The target is a GatB/YqeY domain-containing protein from Hyphomicrobium.

Target sequence: MRAKISNDLKGAMKAGEKQRVATLRLINAAIQSAEIEAKKDLDDAGILAVMTKMVKQRRDSIEQYTNGGRPDLAETEQAEIAIIEAYLPKQMDESEVAAAVQSAIQEAGAASAKDMGKVMGVLKAKYAGKMDFQKASAAVKAALG

Starting binder: RIRRLEAEARRLFAEALREQAILDKQIAFREREKRIIDGAGGPTPRSRRAKRERQALYPVVIARILKIREIHAKIQDVLDELEAARAELARAQQ

Here is the predicted structure of the unmutated complex.
């Protein structure tokens, strides 16, 4: 993962793709910052978690920019998301998330909202980088009541 | 020089984390205001006030997002300098 991002950055620099260069540099900086905090190199799962967080933060920013009358800033964030998501596994749709939630509930043997931590642990282990766990958390809570 | 650059990167990252925490609180407040608006079922003095307050907060939130992006740009520059300094050191040791 890291080598692919680094090679893609070099390729984008040679091709003069300014926005792609800027976004790949942001990814590298985020990974390095997380490694400094963790005091070790991140594996592919850690890198995916960093990029997933970057996408979520940008989606939040797009909402604020759009509703605040700044769609010009939202367009920049959207372009960055597209570049970052190219490195992520295909995201699950609502139907797939709902099925995964039910499967995780059964696997964890969950009966109530008190078991939510068990269910979220199963989902995070199996679907890291493939779903929005904030939305998945809401679906689990609704299913367990 | 390398140690100074590493320390600078840590300082900037800590600043970005502090700013992100403030932003998260601002977003949570605005989500609470949205629930007041949605829960009203129509325009009321309270829901109209919440809408105005929520709208007025967007410039503050937008400025915070831009500040966070600026801090990350500084981190990128420091990390680029760090990479260059490390590459220079590695060549000198050969």
């Amino acid at each position: 993962m890291r080598a692919k991002i680094s090679n893609d950055l070099k390729g984008a620099m040679k091709a003069g793709e300014k926005q792609r260069v800027a976004t790949l540099r942001l990814i590298n900086a985020a990974i390095q910052s997380a490694e400094i905090e963790a005091k070790k190199d991140l594996d592919d799962a850690g890198i995916l978690a960093v990029m997933t967080k970057m996408v979520k933060q940008r989606r939040d920013s797009i909402e604020q920019y759009t509703n605040g009358g700044r769609p010009d800033l939202a367009e920049t964030e959207q372009a960055e998301i597209a570049i970052i998501e190219a490195y992520l596994p295909k995201q699950m749709d609502e139907s797939e998330v709902a099925a995964a939630v039910q499967s995780a509930i059964q696997e964890a043997g969950a009966a109530s909202a008190k078991d939510m931590g068990k269910v979220m642990g199963v989902l995070k282990a199996k679907y890291a980088g493939k779903m929005d766990f904030q939305k998945a958390s809401a679906a689990v809570k609704a299913a367990l009541g | 020089r390398i140690r100074r650059l590493e320390a600078e990167a840590r300082r900037l990252f800590a600043e970005a984390l502090r700013e992100q925490a403030i932003l998260d609180k601002q977003i949570a407040f605005r989500e609470r205001e949205k629930r007041i608006i949605d829960g009203a079922g129509g325009p009321t003095p309270r829901s109209r006030r919440a809408k105005r307050e929520r709208q007025a907060l967007y410039p503050v939130v937008i400025a915070r997002i831009l500040k966070i992006r600026e801090i990350h740009a500084k981190i990128q520059d420091v990390l680029d300098e760090l990479e260059a300094a490390r590459a220079e050191l590695a060549r000198a040791q050969q």

All structures and outcomes here come from computed models and their interface scores, and none has been confirmed by experiment.

## Candidate 1: E31R

E31R reverses a charge on helix 1 of the starting binder, which has no reliable pose from which to read contacts. The candidate ranks far higher and becomes the reference, the design that subsequent mutations build on. R31 forms salt bridges with target D60 and E63. These carboxylates probably repel a glutamate, whereas arginine offers them positive charge and hydrogen-bond donors.

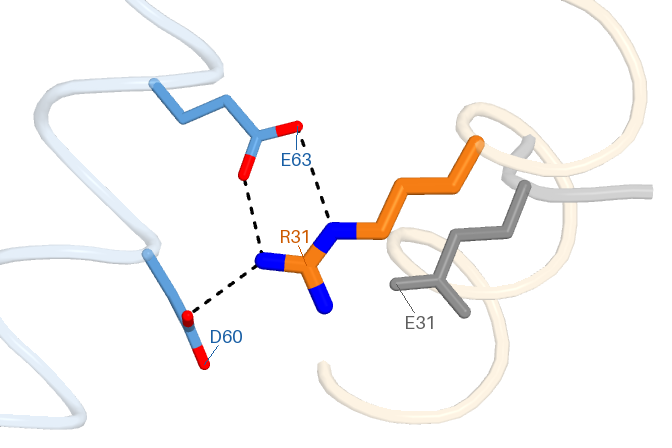
E31R beside target D60 and E63, with the old side chain gray, the new one orange and target residues blue. Each close-up shows one of several predicted models, with close polar atoms joined by dashes; only those that persist from model to model count as bonds in the text.

## Candidate 2: F13I

F13I replaces a helix 1 aromatic ring that lies against target S33 and E37. The result is superior by the score and is carried forward. I13 keeps those contacts and adds target I36, while binder I27 settles against target D60. A compact, branched hydrocarbon may fit beside I36 better than a flat ring.

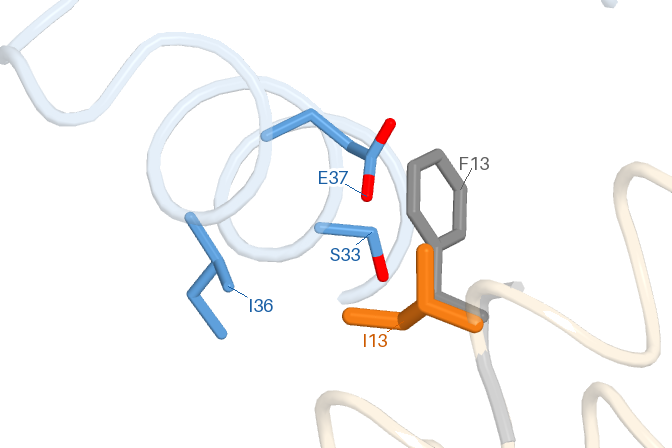
F13I with target S33, I36 and E37.

## Candidate 3: V61H

On helix 2, V61 rests on target Q64, and V61H puts a polar ring there. This is expected to be a weaker binder, so valine stays. H61 packs against Q64 and hydrogen-bonds to it, and binder Y58 gains contacts with target Q64 and N67. Binder R30, however, loses its hydrogen bond to Q64, suggesting that the larger residue disturbs a favorable arrangement.

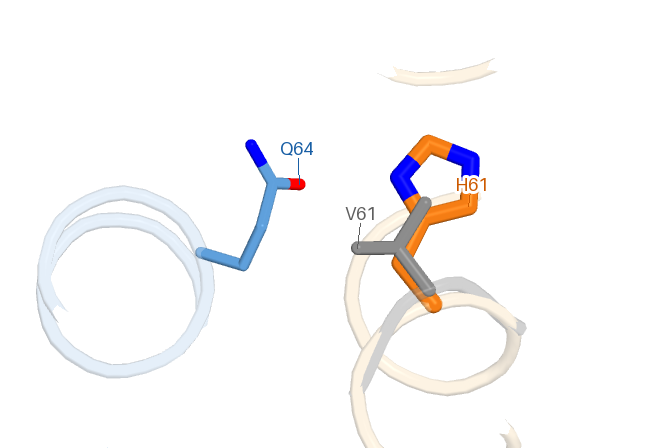
V61H at target Q64, with the old binder superimposed on the new pose.

## Candidate 4: I75S/L79I

I75S/L79I alters helix 2, where I75 grazes target S33 and L79 sits on target A29 and Q32. The pair ranks lower and is dropped. S75 makes no lasting contact, and I79 trades A29 for target S33 and I36. Binder E83 gains a hydrogen bond to Q32, but binder I13 and I27 lose target E37 and D60, respectively. Shifted packing may be the cost, though neither mutation is isolated.

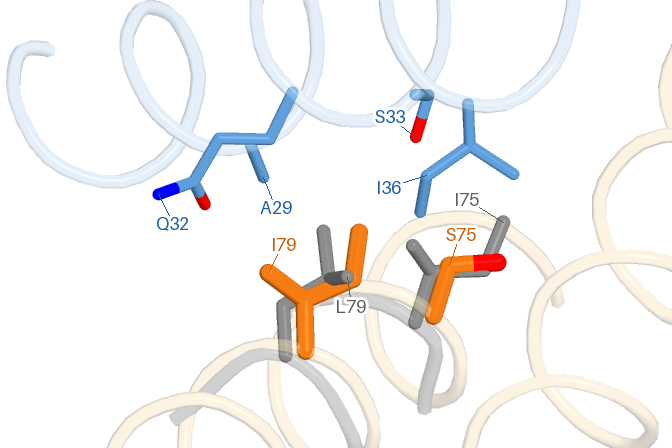
I75S/L79I with target A29, Q32, S33 and I36.

## Candidate 5: V61L

V61L lengthens the binder side chain against target Q64 while keeping it hydrophobic. By the score it is inferior, and the reference stands. L61 still meets Q64, binder Y58 picks up target N67, and binder I62 reaches target G68. These added contacts do not explain the decline, although the site may simply prefer a smaller residue.

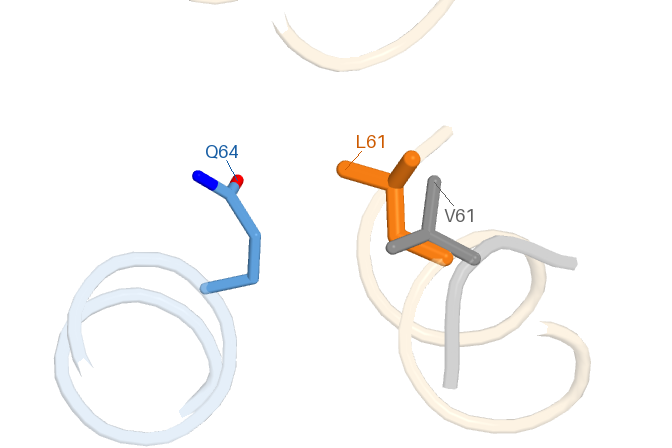
V61L against target Q64.

## Candidate 6: Q76G

Q76G removes a helix 2 side chain that lies across target R25, L26 and A29. The ranking hardly moves, and the mutation is not kept. G76 only brushes R25 and A29. Elsewhere, binder Y58 hydrogen-bonds to the target G68 backbone, binder R69 meets target E77, and binder I27 leaves target D60. Either the glutamine contributes little or the adjustments offset its loss.

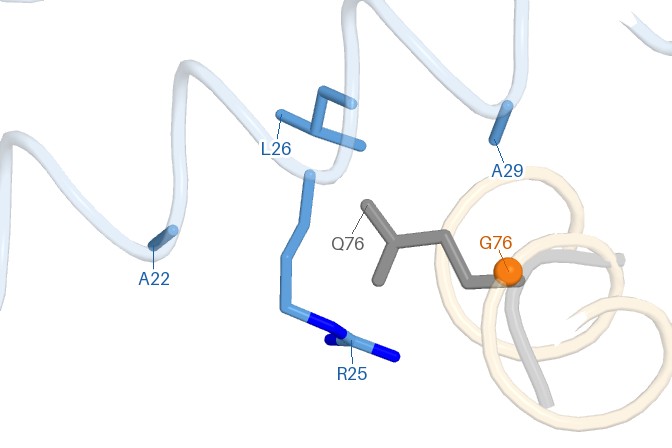
Q76G with target A22, R25, L26 and A29.

## Candidate 7: Y58L/E83N

Y58L/E83N changes distant sites on helix 2: Y58 leans on target G68, and E83 has no stable target partner. The candidate is expected to be a stronger binder and becomes the reference. L58 covers target N67 and G68, and N83 hydrogen-bonds to target Q32.

Binder R30 also gains a hydrogen bond to N67 and binder L66 meets target L73, while binder I27 and Q76 lose target D60 and L26, respectively. Leucine may nestle better beside the glycine, and an amide suits glutamine, but the credit cannot be divided.

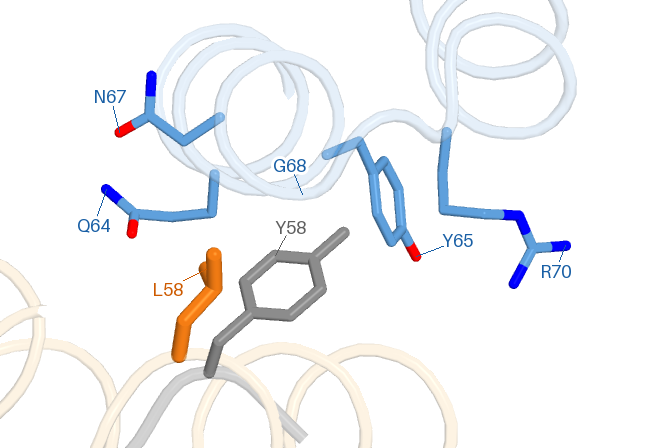
Y58L among target Q64, Y65, N67, G68 and R70.

## Candidate 8: I13Q/R31K

Both mutations in I13Q/R31K fall on helix 1, where I13 now touches target S33 and I36, and R31 bridges target D60 and E63. The combination is inferior by the score and is set aside. Q13 retains only S33, and K31 only D60. Lost hydrophobic packing could be responsible, as could lysine's lack of a broad guanidinium group to span the carboxylates.

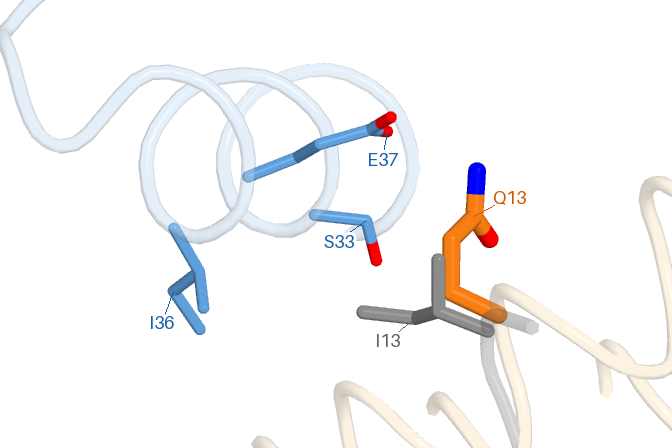
I13Q with target S33, I36 and E37.

## Candidate 9: R69Y

R69Y replaces a helix 2 arginine that forms salt bridges with target E77 and E80, close to the like charge of target R58. The tyrosine version ranks lower, so arginine remains. Y69 merely skims E80, and binder L66 loses target L73. Pairing with the glutamates apparently outweighs any repulsion from R58.

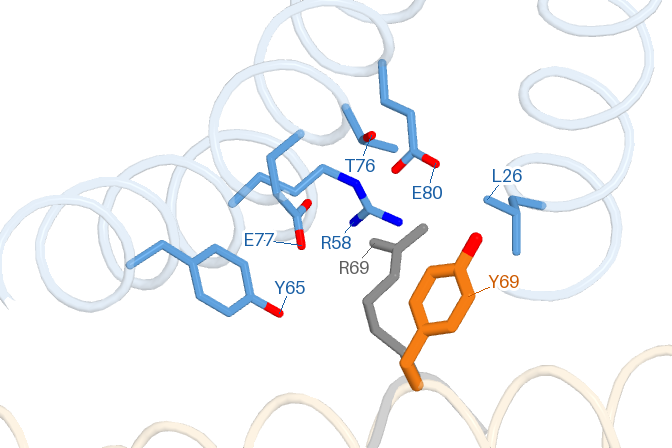
R69Y among target L26, R58, Y65, T76, E77 and E80.

## Candidate 10: R30Y/R31K

R30Y/R31K changes neighboring binder arginines, of which R30 hydrogen-bonds to target Q64 and N67, and R31 pairs with target D60 and E63. A weaker binder is expected, and neither mutation is retained. Y30 still bonds to N67 but only packs against Q64, and K31 again misses E63. Packing around Q64 rearranges, and binder R54 loses its bond to N67. The thinner polar network is a plausible cause, with either mutation potentially contributing.

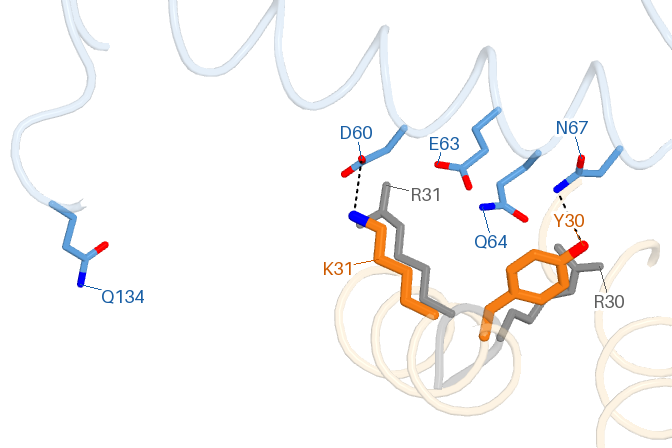
R30Y/R31K with target D60, E63, Q64, N67 and Q134.

## Candidate 11: R54Q/V61I

R54Q/V61I acts on helix 2, where R54 hydrogen-bonds to target N67 and V61 contacts target Q64. It ranks lower than the reference and is discarded. I61 stays on Q64, joined by binder L58, but Q54 finds no steady partner and binder R30 also lets go of N67. The penalty could come from the lost bonds or from extra bulk at binder position 61.

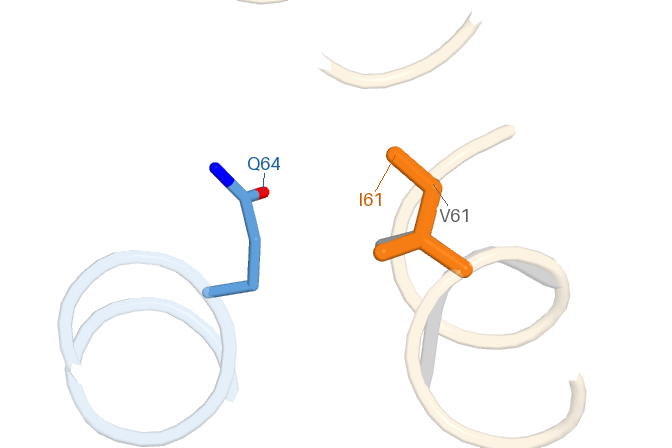
V61I against target Q64.

## Candidate 12: R31N/L58N

R31N/L58N puts asparagine where the binder pairs with target D60 and E63, and where it covers target N67 and G68. This candidate is far inferior by the score and goes no further. N31 makes no persistent contact, while N58 stays on G68 and hydrogen-bonds to the N67 backbone. Binder I62 gains target G68 and R70, but binder Q20 and R30 lose target Q57 and N67, respectively. Asparagine is probably too short to reach the acidic patch, though losing leucine may also matter.

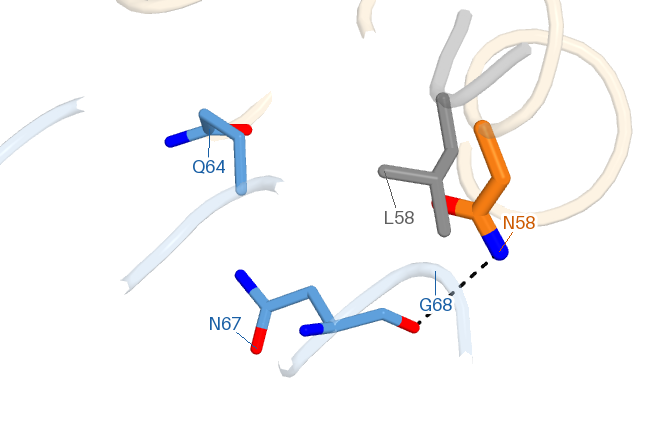
L58N with target Q64, N67 and G68.

## Candidate 13: L66M/Q76E

L66M/Q76E replaces helix 2 residues that contact target L73 (from L66) and target R25 and A29 (from Q76). The score is essentially unchanged, as is the choice of reference. M66 leaves L73 and lightly touches target Y65. E76 forms a salt bridge with R25 and lies against target L26 and A29. A gain may cancel a loss, or both sites may be tolerant.

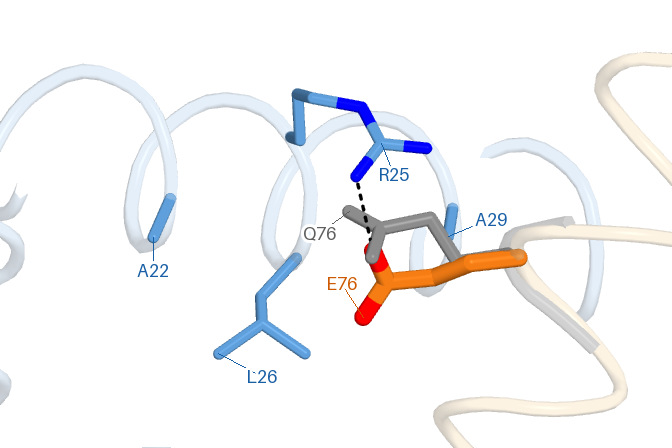
Q76E with target A22, R25, L26 and A29.

## Candidate 14: Q20N

Q20N shortens a helix 1 amide that rests against target Q57. Predicted binding is about the same, and glutamine is kept. N20 hydrogen-bonds to Q57, binder L58 reaches target Q64, and binder Q76 bonds to the target R25 backbone. Either amide seems an adequate partner for Q57.

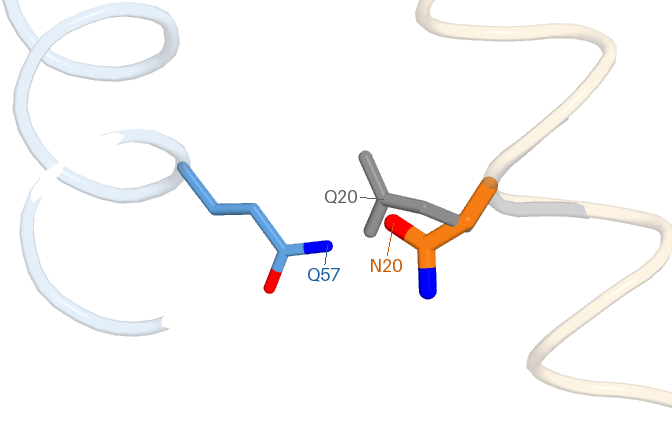
Q20N beside target Q57.

## Candidate 15: R31H/I75S

R31H/I75S exchanges the binder arginine bridging target D60 and E63, along with the isoleucine that grazes target S33. The pair ranks about level with the reference and is not adopted. H31 hydrogen-bonds to E63, S75 remains marginal at S33, and binder L58 gains target Q64. Salt bridges from position 31 thus appear replaceable, perhaps provided E63 stays engaged, though compensation by serine cannot be excluded.

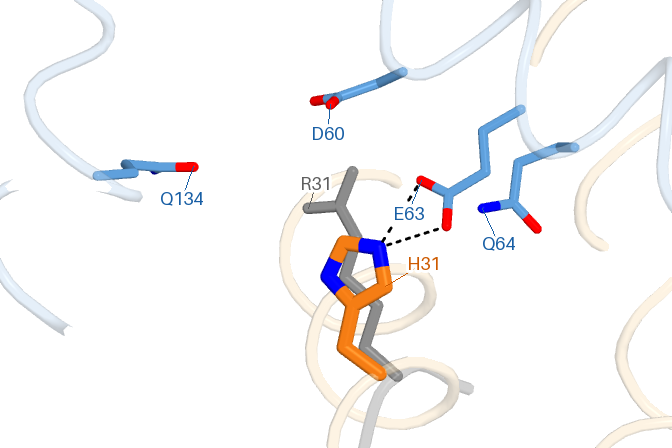
R31H with target D60, E63, Q64 and Q134.

## Candidate 16: D80W

D80W puts a bulky indole in place of a helix 2 aspartate that forms a salt bridge with target R25. It is comparable by the score, and the reference holds. W80 has no sustained contact with the target, so the bridge probably adds little, as is common for solvent-exposed ion pairs.

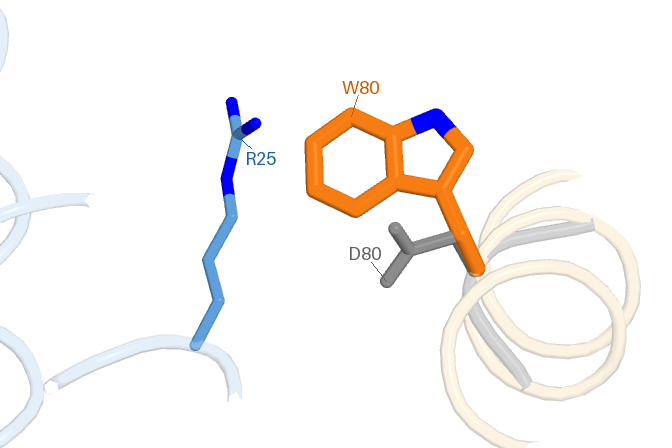
D80W near target R25.

## What the target wants

The highest-ranking design is candidate 7, which carries F13I/E31R/Y58L/E83N. It ranks far higher than the start and has a confidently predicted interface.

Final sequence: RIRRLEAEARRLIAEALREQAILDKQIAFRRREKRIIDGAGGPTPRSRRAKRERQALLPVVIARILKIREIHAKIQDVLDELNAARAELARAQQ

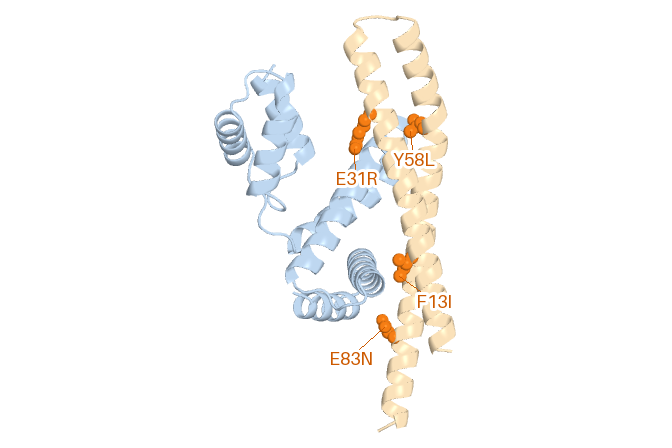
The final complex, with the target pale blue, the binder pale orange and side chains that differ from the start shown as orange spheres.

The predictions favor a binder that complements the target's acidic patches, with R31 facing target D60 and E63, and R69 facing target E77 and E80. Histidine appears acceptable at binder position 31. Lysine and asparagine miss E63 and occur only in lower-ranking double mutants.

Between its polar contacts, the favored binder uses aliphatic side chains: I13 on target S33 and I36, V61 on target Q64 and, on evidence from paired mutations, L58 on target N67 and G68 and L79 on target A29 and Q32. Binder R30 and R54 donate hydrogen bonds around target Q64 and N67, and binder N83 bonds to Q32, although their individual worth is unresolved.

Binder positions 20, 76 and 80 tolerate the substitutions tried. The predictions argue against an acid at 31, a return to phenylalanine at 13, tyrosine in place of the charge at 69, and side chains larger than valine at 61, even when they bring extra contacts.